The starting design is an 82-residue minibinder against a YdeI/OmpD-associated family protein from a Saprospiraceae bacterium.

Target sequence: MAVSPLFFKDKTEFRQWLEKNHDKEKELSVGFYKAGSGQQNMTWSESVDQALCFGWIDGVRHSIDDISYKIRFTPRKAASIWSKVNLEKMKELIDKNLVQEAGLKIYRERKMDNTNVYSFENEKNDFDEELKNRFLSFDDAWKFFNALAPSYQKNSIHWIQSAKQETTRLKRLQIIIDACSNHINIWKNPDLSRKK

Starting binder: MDPDEVLKKLRTDPDNEEARQFLKGAKKIKIVSADSFLNQKEKLIPKGSKQIDKFKINEKITVVVLENEKGEIIAFIIEKRQ

The binder's first strand runs alongside target Val60 and Arg61, and its third helix rests against the target loop around Ile81. Binder Phe37 and Ile78 meet target Phe120. Nothing here was measured: every structure and effect comes from a prediction model.

The first mutant combines p.Ile31Gln and p.Asp35Glu. Binder Ile31 pairs backbones with target Arg61, while Asp35 forms a salt bridge with target Arg76 and hydrogen bonds with Ser83 and Asn86. The calculation has no real preference, so the starting design stays. The pose shifts, but Gln31 keeps the pairing and Glu35 keeps those polar partners, suggesting room for a longer acid.

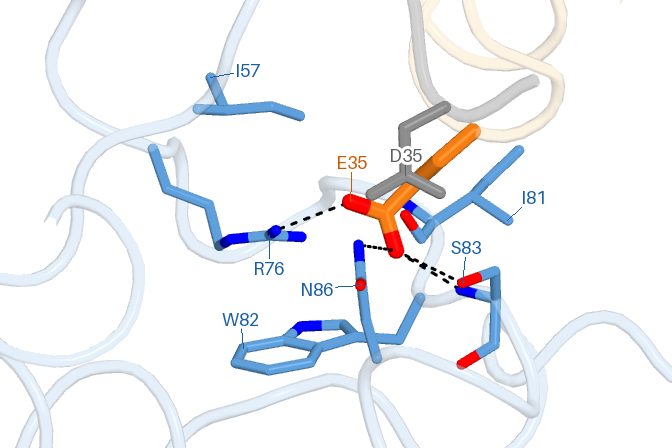
The swap p.Asp35Glu near target Arg76, Ser83 and Asn86, with the old side chain gray, the new one orange and target residues blue. Throughout, dashed lines are the polar contacts of just the one model drawn; the discussion ignores those that don't recur across predictions.

Next come p.Gln40Lys and p.Lys54Pro. Binder Gln40 grazes the target around Gly59, and Lys54 pairs with target Glu123. Predicted binding is about level, and neither swap is kept. Pro54 gives up the salt bridge but lies against target Phe120 in a shifted pose, perhaps an even trade.

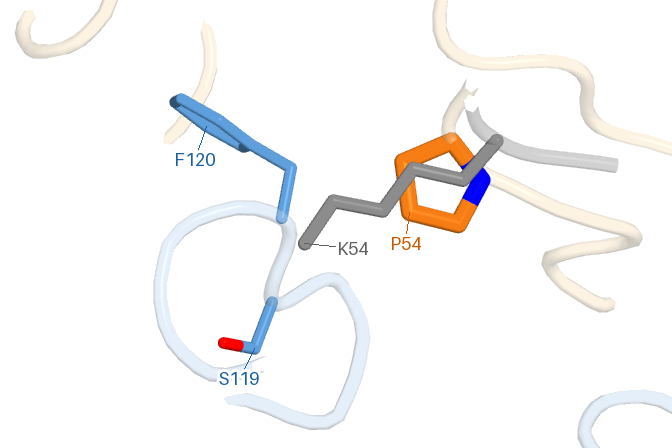
The swap p.Lys54Pro beside target Ser119 and Phe120, with the old binder overlaid on the new pose.

Another mutant carries p.Ile31Glu, p.Asp35Trp and p.Ser36Leu. Besides the two positions already described, this alters binder Ser36, which sits against target Gly59. It underperforms in silico and is dropped. The model cannot place it reliably; a bulky indole unable to replace the aspartate's salt bridge is one plausible cause.

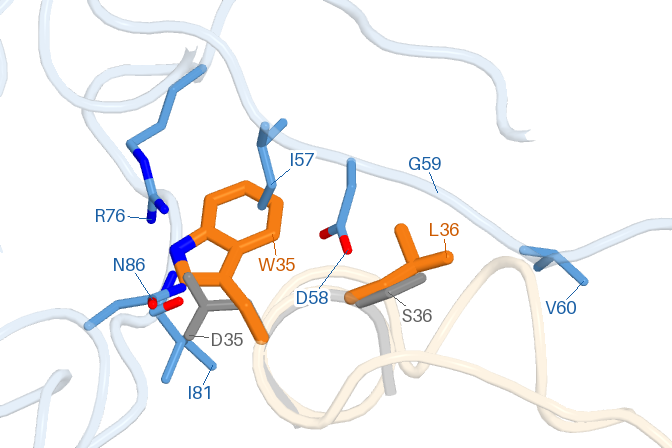
The swaps p.Asp35Trp and p.Ser36Leu overlaid on the earlier pose, near target Gly59, Arg76 and Asn86.

The swaps p.Lys41Leu, p.Glu42Lys and p.Lys56Pro change binder residues with no lasting target contact. The result is a better predicted binder and becomes the best design so far. In a shifted pose, Lys42 lies along target Ile81 and hydrogen bonds to the Ala79 backbone, while Leu41 and Pro56 brush target Val117 and Asn155, respectively. Lysine suits an exposed backbone carbonyl, as glutamate does not, though the credit cannot be divided.

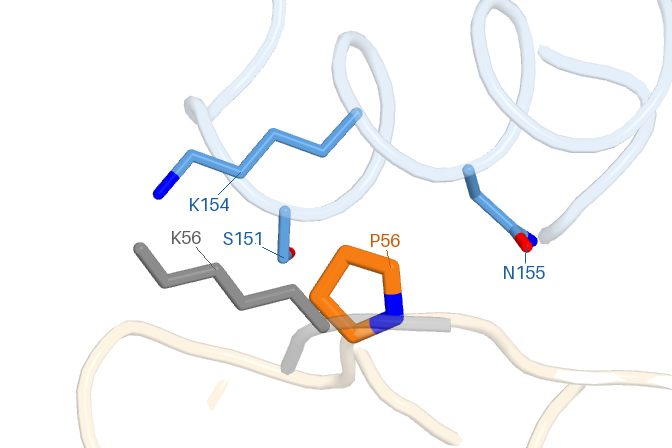
The swap p.Lys56Pro near target Ser151, Lys154 and Asn155, with the old binder overlaid on the new pose.

On that background come p.Asp4Asn, p.Asp35Phe and p.Glu79Lys. Binder Asp4 pairs with target Arg61, Asp35 holds its polar network, and Glu79 leans on target Trp44. The calculation strongly disfavors this mutant, which is discarded. No dependable pose emerges, possibly because two acids that paired with arginines vanish together.

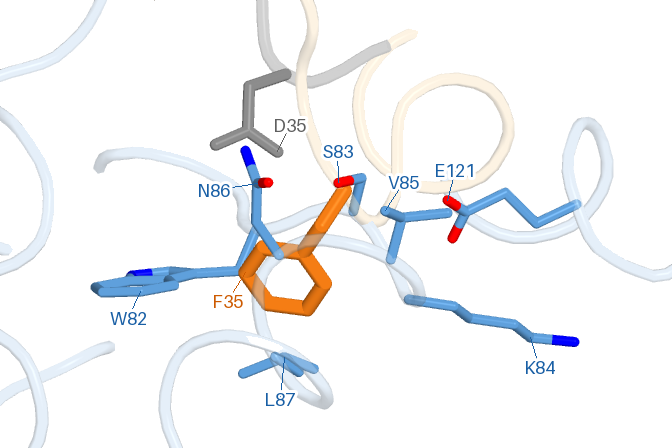
The swap p.Asp35Phe overlaid on the earlier pose, near target Ser83, Val85 and Asn86.

With p.Gln21Lys and p.Phe55Tyr, the old binder residues are peripheral: Gln21 has no regular partner and Phe55 skims target His158. The mutant performs much the same in silico and is set aside. Neither new side chain engages the target consistently, which probably explains the indifference.

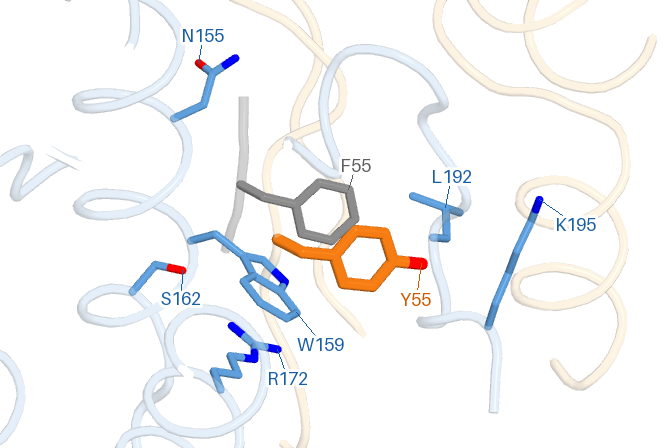
The swap p.Phe55Tyr with target Asn155, Trp159 and Ser162.

The next mutant joins p.Asp15Glu, p.Lys30Leu and p.Lys80Leu. Binder Asp15 makes no stable contact, Lys30 rests on target Val60, and Lys80 grazes target Trp44. Together they are expected to help, giving a new best design so far. The pose moves, Glu15 reaches target Ser151 and Tyr152, Leu30 stays on Val60, and Leu80 just reaches Phe120. Leucines may suit these nonpolar neighbors better than lysines do.

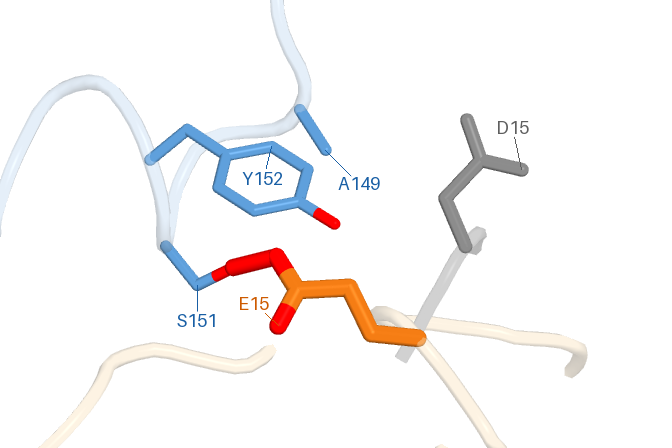
The swap p.Asp15Glu beside target Ser151 and Tyr152, with the old binder overlaid on the new pose.

Then p.Glu15Asn, p.Ser36Met and p.Leu80Met alter the binder's contacts with target Ser151 and Tyr152, Gly59, and Phe120, respectively. Little changes in the prediction, so the best design so far stands. Met36 remains on Gly59, Met80 settles onto Phe120, and Asn15 loses touch, suggesting that Glu15's contacts are dispensable or compensated.

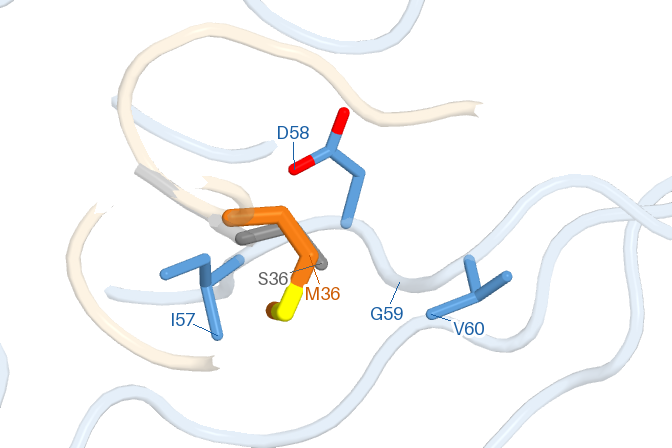
The swap p.Ser36Met with target Ile57, Asp58, Gly59 and Val60.

Now consider p.Ala19Leu with p.Arg81Tyr. Binder Ala19 has no steady partner. Arg81 hydrogen bonds to target Ser45 and Asn86 and pairs with Asp49, but lies near the positive Lys89. This mutant outperforms the best design so far in silico and replaces it. Leu19 stays off the interface, Tyr81 rests on target Val85, and a shift brings binder Asp2 and Pro3 against target Arg61. Relief of charge repulsion, with these added contacts, may outweigh the lost bonds.

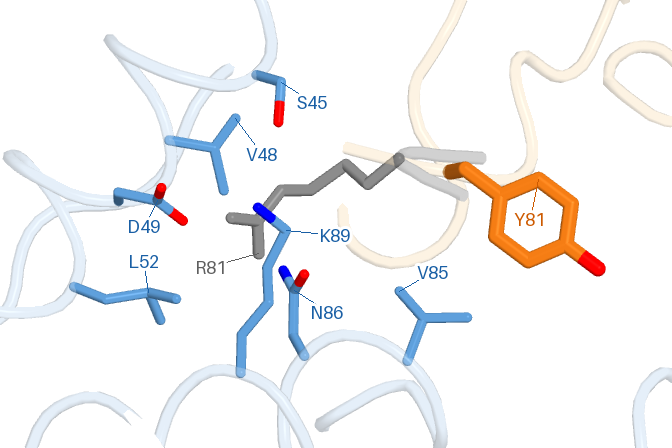
The swap p.Arg81Tyr among target Ser45, Asp49, Val85 and Lys89.

The following mutant has p.Phe37Val, p.Lys42Leu and p.Pro56Met. Binder Phe37 contacts target Phe120, Lys42 bonds to the target Ala79 backbone, and Pro56 now nestles against target Asn155, Trp159 and Trp187. It is a far poorer predicted binder and is rejected. Its placement is uncertain, but losing an aromatic contact, a hydrogen bond donor and a rigid ring could each contribute.

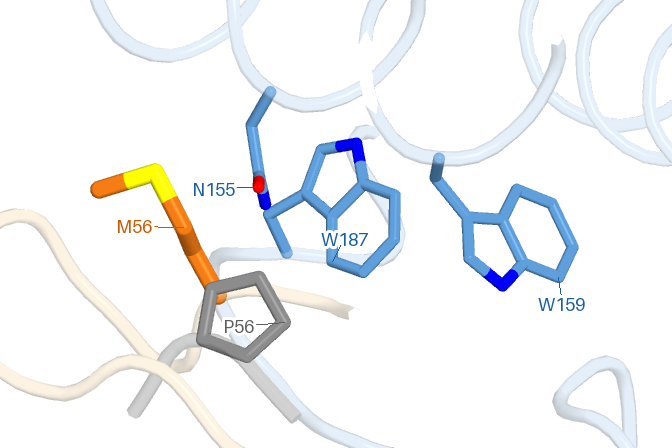
The swap p.Pro56Met with target Asn155, Trp159 and Trp187.

Next are p.Asp2Gln and p.Ser33Trp. Binder Asp2 touches target Lys34 and pairs with Arg61; Ser33 sits against target Trp44 and hydrogen bonds to Asp58. The pair is expected to hurt badly and is not kept. The model finds no convincing arrangement. Tryptophan may be too large here, and glutamine cannot form the salt bridge.

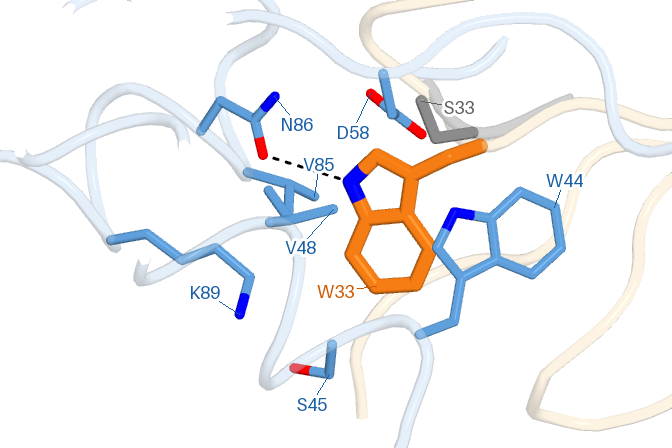
The swap p.Ser33Trp near target Trp44, Val48 and Asp58.

In p.Ser33Asn with p.Leu41Met, the same serine changes alongside binder Leu41, which has no persistent contact. This mutant underperforms by a wide margin in silico and is dropped. Asn33 still touches target Trp44 but loses the bond to Asp58, and binder Gln82 lets go of Trp44. Since Met41 also stays clear of the target, the serine's loss is the likelier cause.

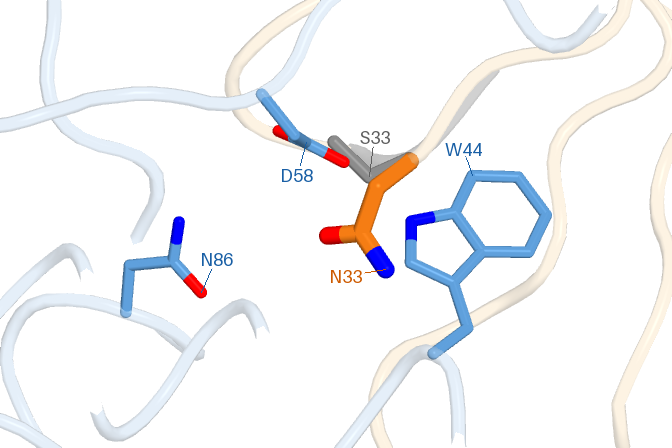
The swap p.Ser33Asn with target Trp44, Asp58 and Asn86.

Another mutant brings p.Glu15Asp, p.Glu18Phe and p.Asn39Asp. Binder Glu15 now only skims target Lys195 and Lys196, Glu18 pairs with target Arg172, and Asn39 bonds to the target Ile81 backbone. The calculation disfavors the set, so it is left behind. Phe18 trades its salt bridge for contact with target Ile175 and Ile186. Asp39 bonds to target Ser80 but loses Ile81, perhaps because it lacks asparagine's side-chain donor.

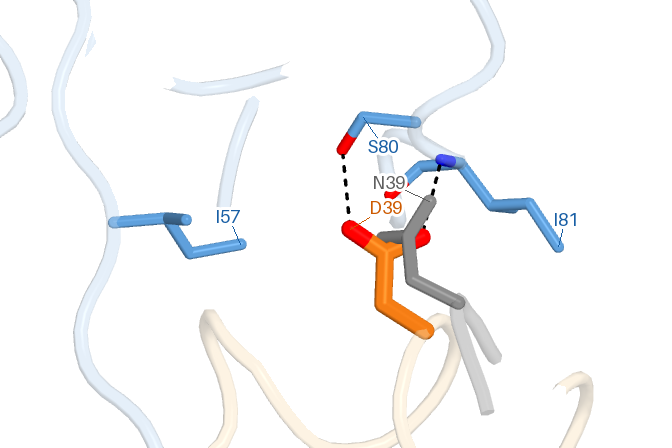
The swap p.Asn39Asp beside target Ile57, Ser80 and Ile81.

The swaps p.Glu18Asp, p.Ser33Asn and p.Glu79Tyr revisit the binder's links to target Arg172, Asp58 and Trp44. They yield a much poorer predicted binder, which is discarded. There is no trustworthy pose to inspect, but Asn33 is shared with an earlier steep decline and is the leading suspect.

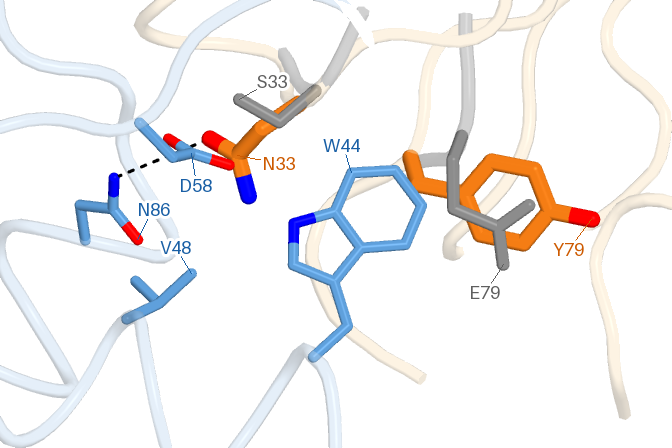
The swaps p.Ser33Asn and p.Glu79Tyr near target Trp44, Val48 and Asp58.

Then come p.Pro14Val, p.Ser33Glu and p.Pro56Thr. Binder Pro14 grazes target Lys196, Ser33 bonds to target Asp58, and Pro56 lies against target Trp159 and Trp187. This mutant is heavily disfavored by the calculation and is not adopted. Its pose is unresolved. Glu33 would put a negative charge beside target Asp58, though losing Pro56 may matter too.

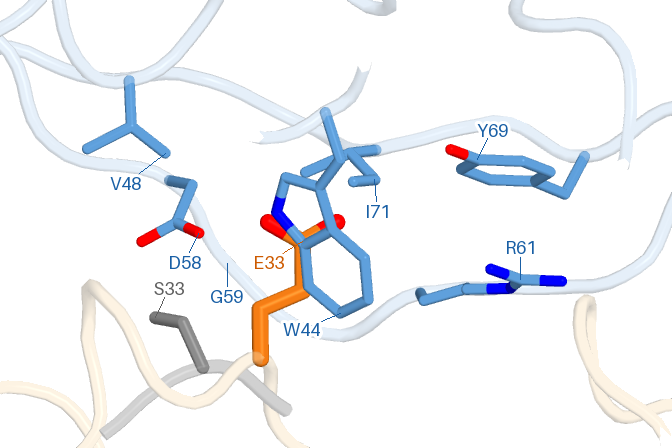
The swap p.Ser33Glu overlaid on the earlier pose, near target Trp44, Asp58 and Arg61.

A further mutant combines p.Asp4Glu, p.Asp35Tyr and p.Lys54Gln. Binder Asp4 pairs with target Lys34 and Arg61, Asp35 with Arg76, and Lys54 with Glu123. The combination is expected to hurt and is not retained. Glu4 keeps both salt bridges, but Tyr35 moves toward target Val48, Val85 and Lys89, and Gln54 toward Phe120 and His158. Their new contacts apparently cannot repay the lost charge pairs, and the shifted pose also detaches binder Asp2 from target Arg61.

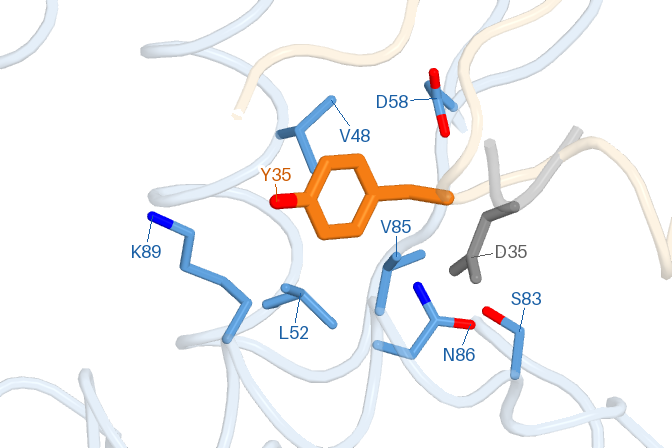
The swap p.Asp35Tyr among target Val48, Ser83, Val85, Asn86 and Lys89.

The best design overall carries p.Asp15Glu, p.Ala19Leu, p.Lys30Leu, p.Lys41Leu, p.Glu42Lys, p.Lys56Pro, p.Lys80Leu and p.Arg81Tyr. It is a far better predicted binder than the start, with a confidently modelled interface.

Final binder: MDPDEVLKKLRTDPENEELRQFLKGAKKILIVSADSFLNQLKKLIPKGSKQIDKFPINEKITVVVLENEKGEIIAFIIELYQ

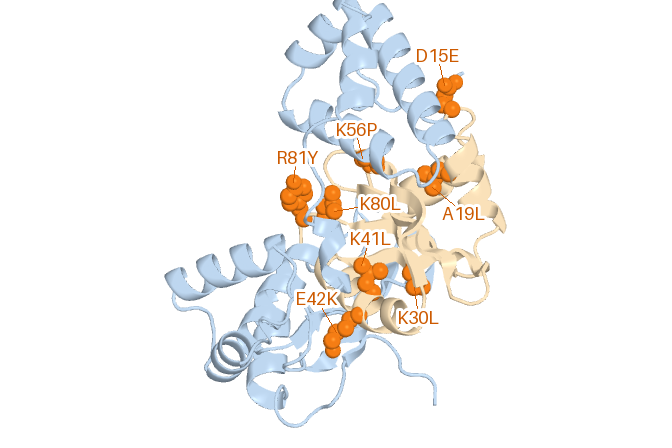
The whole final complex, with the target pale blue, the binder pale orange and side chains that differ from the start as orange spheres.

Against this target, the predictions favor a precise polar center. Binder position 33 does best as a small serine bonding to target Asp58, and position 35 as an acid facing target Arg76, Ser83 and Asn86. Binder Asn39 and Lys42 supply hydrogen bonds to the target backbone at Ile81 and Ala79. At the edges, acids at binder positions 2, 4 and 18 meet target Lys34, Arg61 and Arg172.

Around that center, the favored designs cover nonpolar patches: binder Leu30 on target Val60, Phe37 and Leu80 on Phe120, Pro56 against Trp159 and Trp187, and Tyr81 on Val85. Because swaps came in groups, these individual preferences remain inferences. The predictions argue against larger residues at binder position 33, aromatics at 35 and, more tentatively, replacing Pro56 or placing a positive charge near target Lys89.